# Nanobody design against an antibiotic biosynthesis monooxygenase

The surface this nanobody covers is mostly helical, with acidic side chains set among leucines and phenylalanines, and it extends onto a strand that carries a lysine. It belongs to an antibiotic biosynthesis monooxygenase from the Terrabacteria group. All structures and outcomes described here are model predictions, not experimental results.

Target sequence: MGYVLAVEWTAKAGQGDRIAEIQREFAPLARQEPGCRKFFVSRSGDDPDVFFLYEEYDDEAAFDAHLETPHFDRLIRGAALDLLAGSQKAIYEPLD

Starting nanobody: EVQLVESGGGLVQAGGSLRLSCVASGIIDSNSEMAWYRQPPGNERDWVATIYRTRTFYADSVKGRFTVSRDNAKNTLYLQMNSLEPEDTATYYCWDESNVIWGQGTLVTVSS

Residues are numbered sequentially along each chain. In the starting model, the binder's CDR2 faces the acidic patch: R53 forms a salt bridge with target E60, and R55 with target D64. Binder F57 lies against target D64, L67 and E68, while binder Y52 meets target F63 and hydrogen-bonds to target Y3. In CDR3, W95 rests on target L81, E97 pairs with target K89, and V100 runs along target L84 to S87. The framework adds R45, paired with target D82, and W47, set against target R77.

Each mutant is made from, and compared with, the best design so far, called the template.

1. Should R55Y with S98F be a priority when choosing binders to make? No; predicted binding falls sharply. In the template, binder R55 presses against target D64 and pairs with its charge, while binder S98 only grazes target S87. Tyrosine cannot keep that salt bridge, and phenylalanine adds bulk beside the strand. Either could be costly, but the mutant has no reliable placement to inspect.

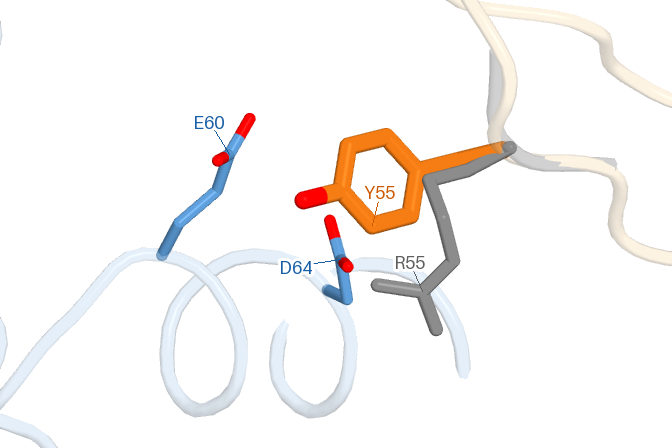
R55Y near target E60 and D64, with the mutant laid onto the template's pose; in the close-ups, old side chains are gray, new ones orange and target residues blue. Each close-up shows one of several predicted models, with close polar atoms joined by dashes; the text goes by what most predictions agree on, which may be fewer bonds.

2. Would T50K with S98N tighten or loosen the grip on the target? Loosen it greatly, the model predicts. Binder T50 lightly touches target R77, and binder S98 does the same with target S87. A lysine at 50 may be repelled by the arginine, though the mutant's pose is uncertain and the asparagine could share the blame.

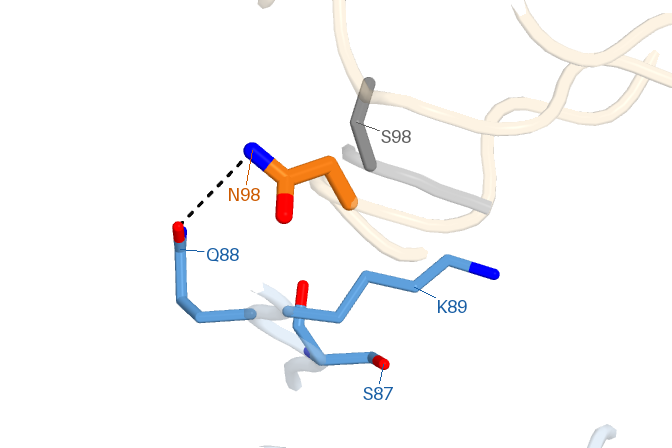
S98N beside target S87, Q88 and K89.

3. Is R55K with F57R expected to increase affinity? No; a large decrease is expected. Lysine keeps the charge that binder R55 offers target D64, but arginine removes the ring that binder F57 lays across target D64, L67 and E68. Lost aromatic packing is a plausible cause, although no dependable complex emerges and the changes are not separated here.

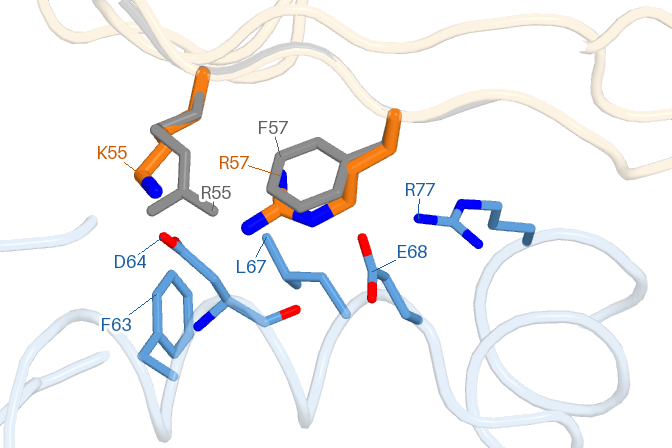
R55K and F57R laid onto the template's pose, with target F63, D64, L67, E68 and R77.

4. Would the E33G mutant bind more weakly than the template, or more strongly? Much more weakly, by prediction. Binder E33, in CDR1, merely brushes target L67, which does not explain why the model can no longer settle on a pose. Glycine removes a charge and frees the backbone, and either might matter.

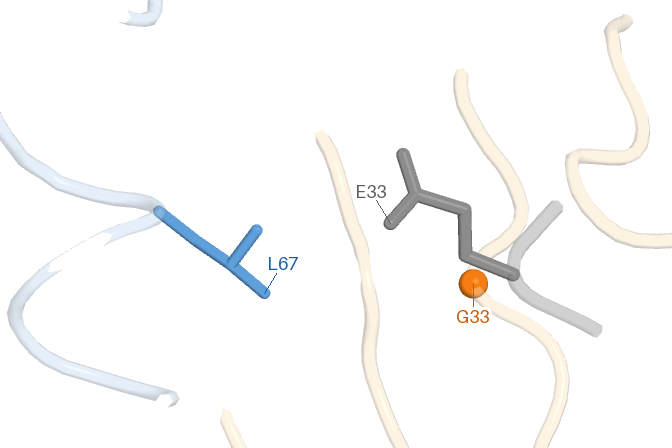
E33G beside target L67.

5. What would you expect if E33S were applied to the binder? Expect weaker binding. The light touch on target L67 gives way to one on target K89, and binder R55 gains packing and a salt bridge with target E60. Serine does less harm than glycine, but both fall short, suggesting that the glutamate's charge or reach is useful.

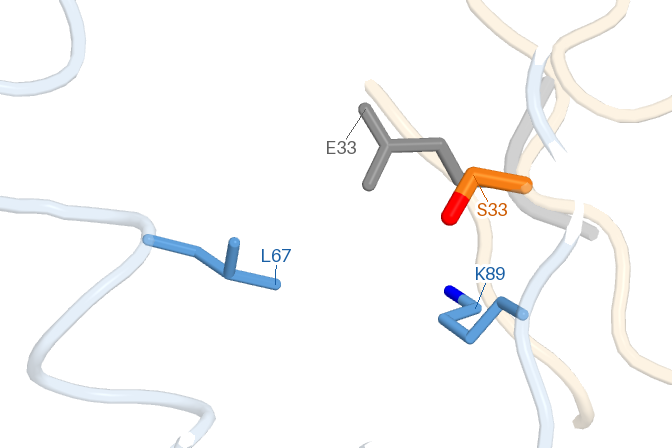
E33S with target L67 and K89.

6. Does the S98N mutant hold on to the target more tightly? Seemingly not; its modelled grip loosens. Serine and asparagine at this CDR3 position both just skim target S87, so the contacts leave the loss unexplained. The drop is smaller than in mutant 2, implying that T50K adds harm there.

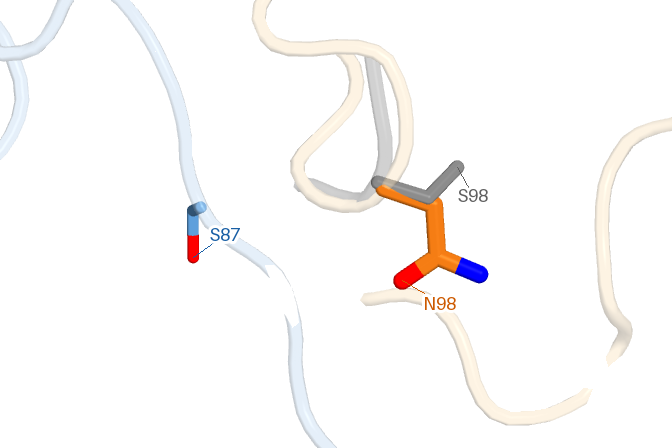
S98N beside target S87.

7. Does Y52S with F57W deserve priority? No; computed binding drops steeply. Serine lacks the ring and reach with which binder Y52 meets target F63 and Y3. Tryptophan keeps binder position 57 aromatic but needs more room against the helix bearing target L67 and E68. With no trustworthy pose, either explanation remains possible.

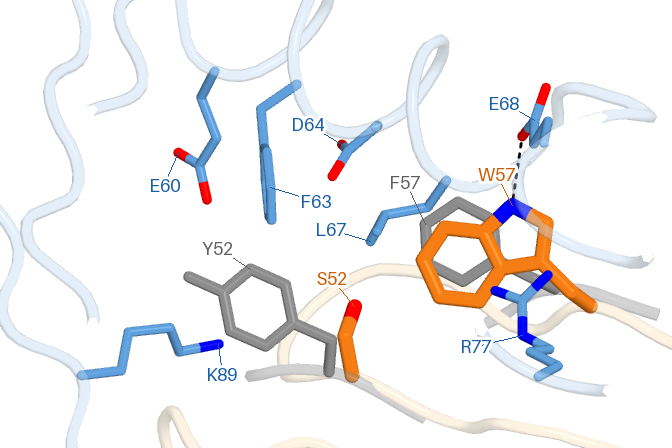
Y52S and F57W among target E60, F63, D64, L67, E68, R77 and K89.

8. Would R53Y with R55T tighten the grip or loosen it? It is predicted to loosen it severely. The two binder arginines pair with target E60 and D64, and both replacements are neutral. The model cannot place the mutant with confidence, plausibly because CDR2 has lost the charges that match the acidic patch.

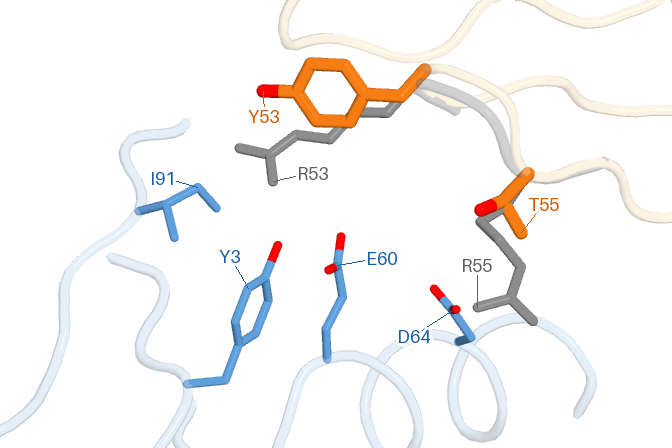
R53Y and R55T laid onto the template's pose, with target Y3, E60, D64 and I91.

9. Is Y52P with S98P expected to raise affinity? No; a steep decline is expected. Proline cannot reproduce the hydrogen bond from binder Y52 to target Y3, and it offers target F63 no aromatic ring. It also constrains the backbone, so both CDR2 and the part of CDR3 near target S87 may be distorted. The new contacts are unresolved.

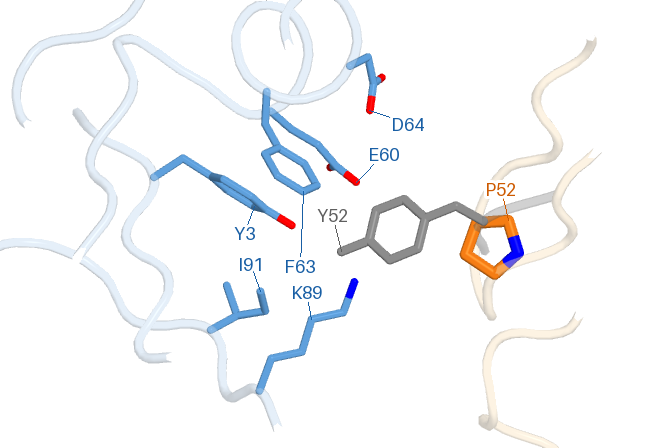
Y52P with target Y3, E60, F63, D64, K89 and I91.

10. Would E33M with S98N make a weaker binder or a stronger one? A far weaker one, the model suggests. The original residues make only glancing contact with target L67 and S87, and the mutant finds no convincing fit. It fares worse than S98N alone, so methionine, long but uncharged, appears to be another poor substitute for binder E33.

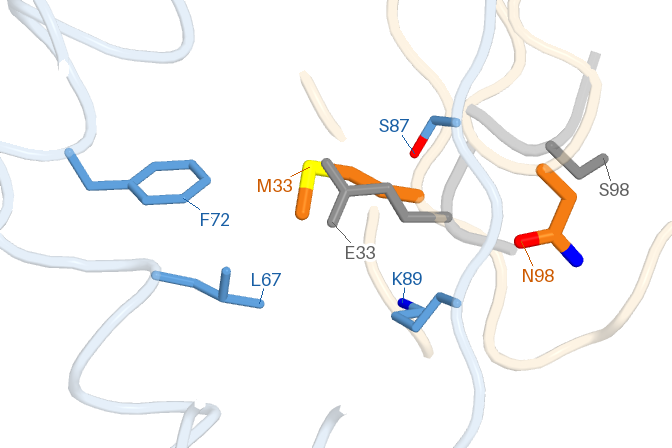
E33M and S98N with target L67, F72, S87 and K89.

11. What would you expect from T50I with F57Y? Expect much weaker binding. Binder position 50 loses a hydroxyl near target R77, while position 57 gains one on the ring that meets target D64, L67 and E68. These modest changes may upset a close fit, but the pose is too uncertain to show how, or which matters more.

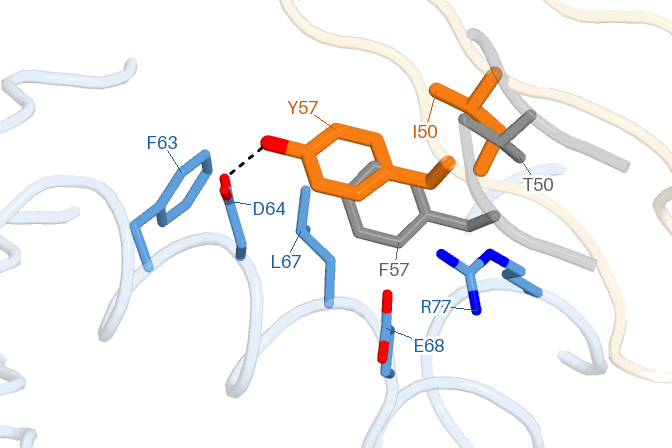
T50I and F57Y with target F63, D64, L67, E68 and R77.

12. Does the N31S mutant hold the target more tightly? Seemingly not; its predicted grip stays similar. Binder N31 grazes target K89 and I91, whereas serine makes no lasting contact. Elsewhere, binder R55 gains a salt bridge with target E60. This CDR1 side chain appears to contribute little, and the starting design remains the template.

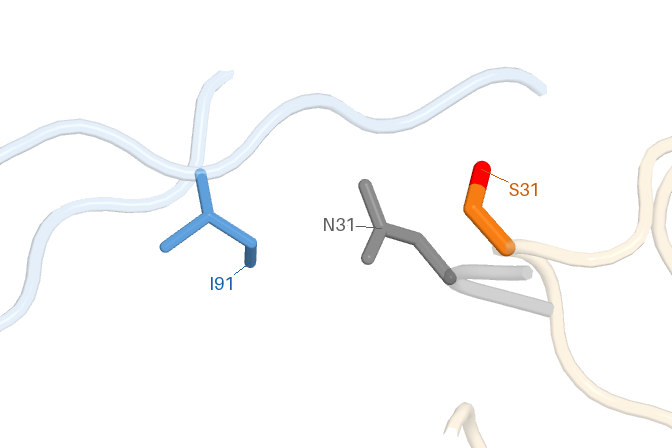
N31S beside target I91.

13. Should T50D with S98N be prioritized? No; predicted binding falls. Binder D50 turns a faint contact with target R77 into a salt bridge, and binder N98 brushes target Q88 as well as S87. Binder R55 gains a bridge to target E60 but loses its packing against D64. S98N also hurts alone, so the aspartate may be blameless, but its new bridge does not rescue the pair.

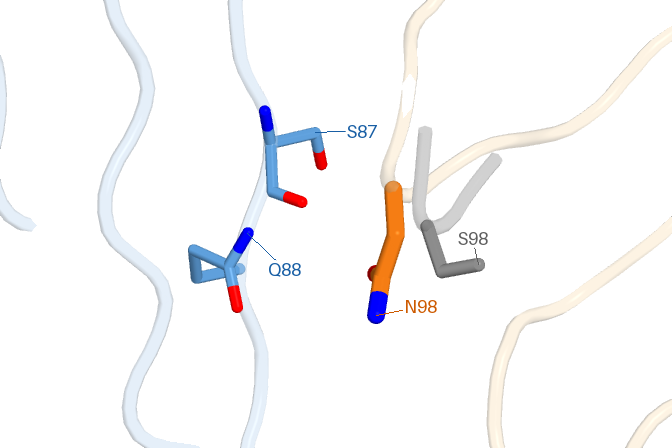
S98N beside target S87 and Q88.

14. Would R55H with W95L tighten or loosen the hold? Loosen it markedly, according to the model. Histidine is shorter than binder R55 and mostly neutral, making it a poorer partner for target D64. Leucine offers target L81 less surface than binder W95 does. The mutant has no well-defined pose, and the loss cannot be assigned to either change.

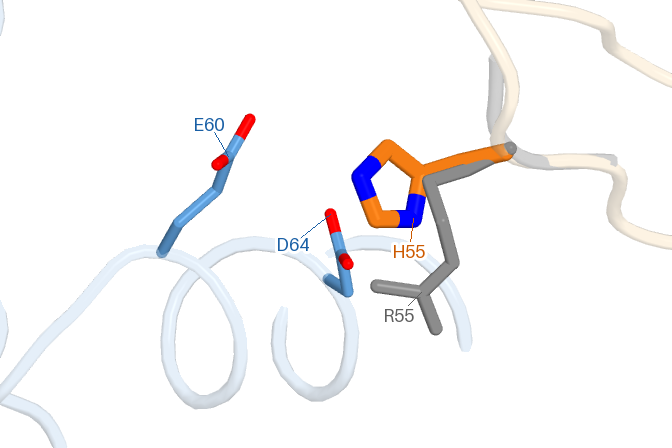
R55H laid onto the template's pose, with target E60 and D64.

15. Is R53K with T54D expected to increase affinity? Yes, an increase is expected. Binder K53 keeps the salt bridge with target E60, and position 54 has no stable contact before or after. The gains lie elsewhere: binder E33 now pairs with target R77, and binder Y37 hydrogen-bonds to that arginine's backbone. These may outweigh the costs, as binder Y52 leaves target F63, binder F57 leaves target D64, and binder R45 nears the like charge of target K12. Neither change can be credited alone, and both enter the template.

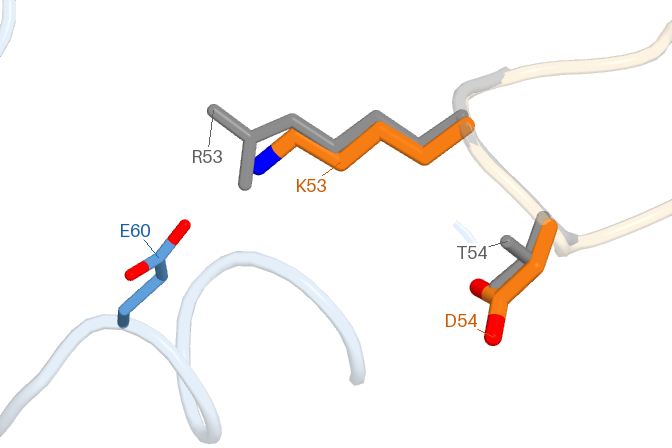
R53K and T54D near target E60, with the old binder laid onto the new pose.

16. Would the R55K mutant bind more weakly than this new template, or more strongly? More strongly, by prediction. Binder R55 now lies against target D64 and E68 and forms salt bridges with both, whereas lysine engages only E68. The shorter side chain may suit that single pairing better. The same change is part of mutant 3, so the loss there probably reflects F57R or the different template. R55K is carried forward.

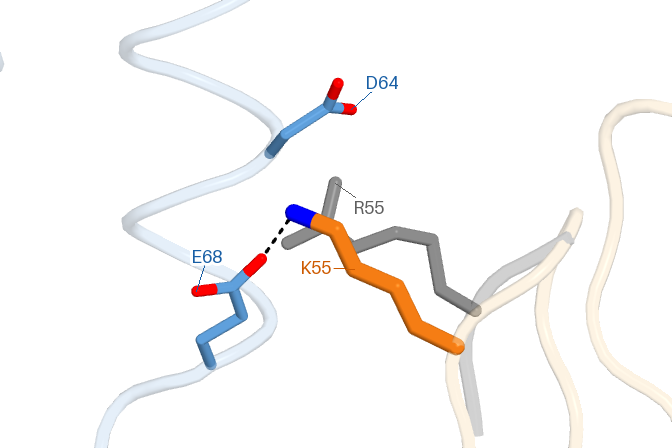
R55K with target D64 and E68.

17. What would you expect if W95H and N99Y were applied together? Expect stronger binding. Binder W95 rests against target L81, but the smaller histidine only skims it, and binder E97 now packs against that leucine. Neither residue at binder position 99 makes sustained contact. CDR3 may settle more comfortably, though the contacts do not reveal which change helps. Both join the template.

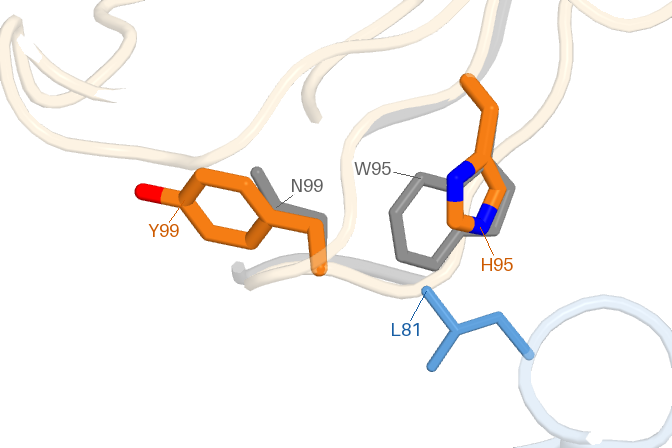
W95H and N99Y with target L81.

18. Does the K53Y mutant hold on more tightly? Seemingly not; its modelled grip loosens greatly. Binder K53 forms salt bridges with target E60 and D64, whereas tyrosine lies against target I91 and the pose shifts. Binder E33 trades target R77 for K89, and binder Y37 gives up its hydrogen bond to R77 and meets target L81. Binder Y52 regains target F63, and binder R45 moves away from target K12, but these do not compensate. Together with mutant 8, this suggests that a positive charge at 53 anchors the binder. The template keeps K53.

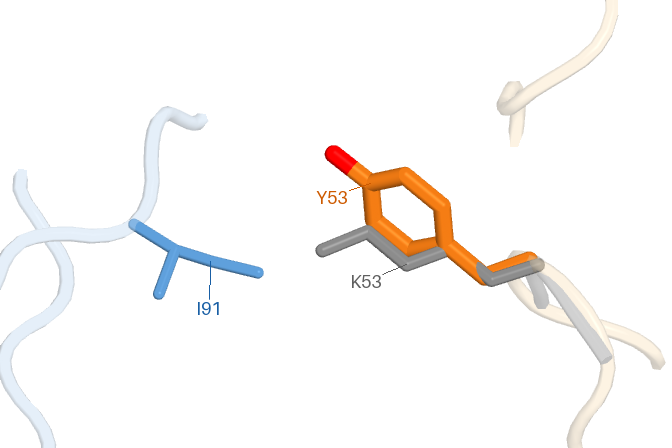
K53Y beside target I91, with the old binder laid onto the new pose.

The best design is mutant 17, which carries R53K, T54D, R55K, W95H and N99Y. It is predicted to bind far better than the start, and its interface is modelled with confidence.

Final nanobody: EVQLVESGGGLVQAGGSLRLSCVASGIIDSNSEMAWYRQPPGNERDWVATIYKDKTFYADSVKGRFTVSRDNAKNTLYLQMNSLEPEDTATYYCHDESYVIWGQGTLVTVSS

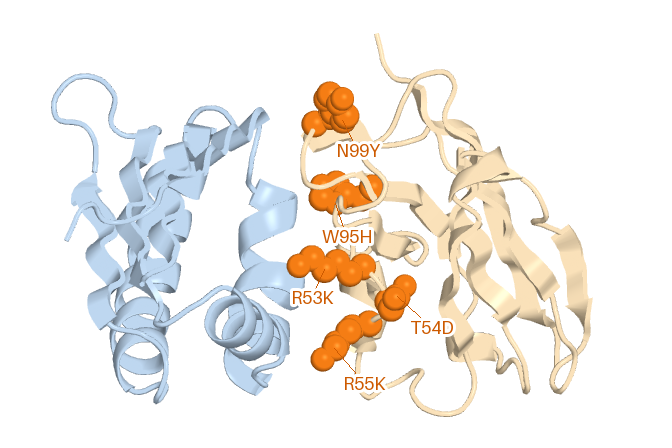
The whole final complex, with the target pale blue, the binder pale orange and side chains that differ from the start as orange spheres.

Against this target, the predictions favor positive CDR2 side chains facing the acidic helical patch: binder K53 for target E60 and D64, and binder K55 for target E68. Charges also match elsewhere, with binder E33 at target R77, binder E97 at target K89, and binder R45 at target D82.

Packing surrounds these pairs. Target R77 is a hub, with binder W47, T50 and F57 against it and binder Y37 bonded to its backbone. Binder Y52 covers target L67, binder E97 meets target L81, binder W102 meets target D82, and the small hydrophobic V100 lies along target L84 to S87. Binder D54, H95 and Y99 belong to the favored design, but each is supported only as half of a pair.

The predictions argue against neutral residues at binder positions 33 and 53, and against asparagine in place of S98. Less directly, since the evidence comes from paired changes, they discourage losing the charge at 55, putting lysine at 50, or replacing Y52 or F57. They favor keeping the charge pattern and those two rings while adjusting side-chain size around them.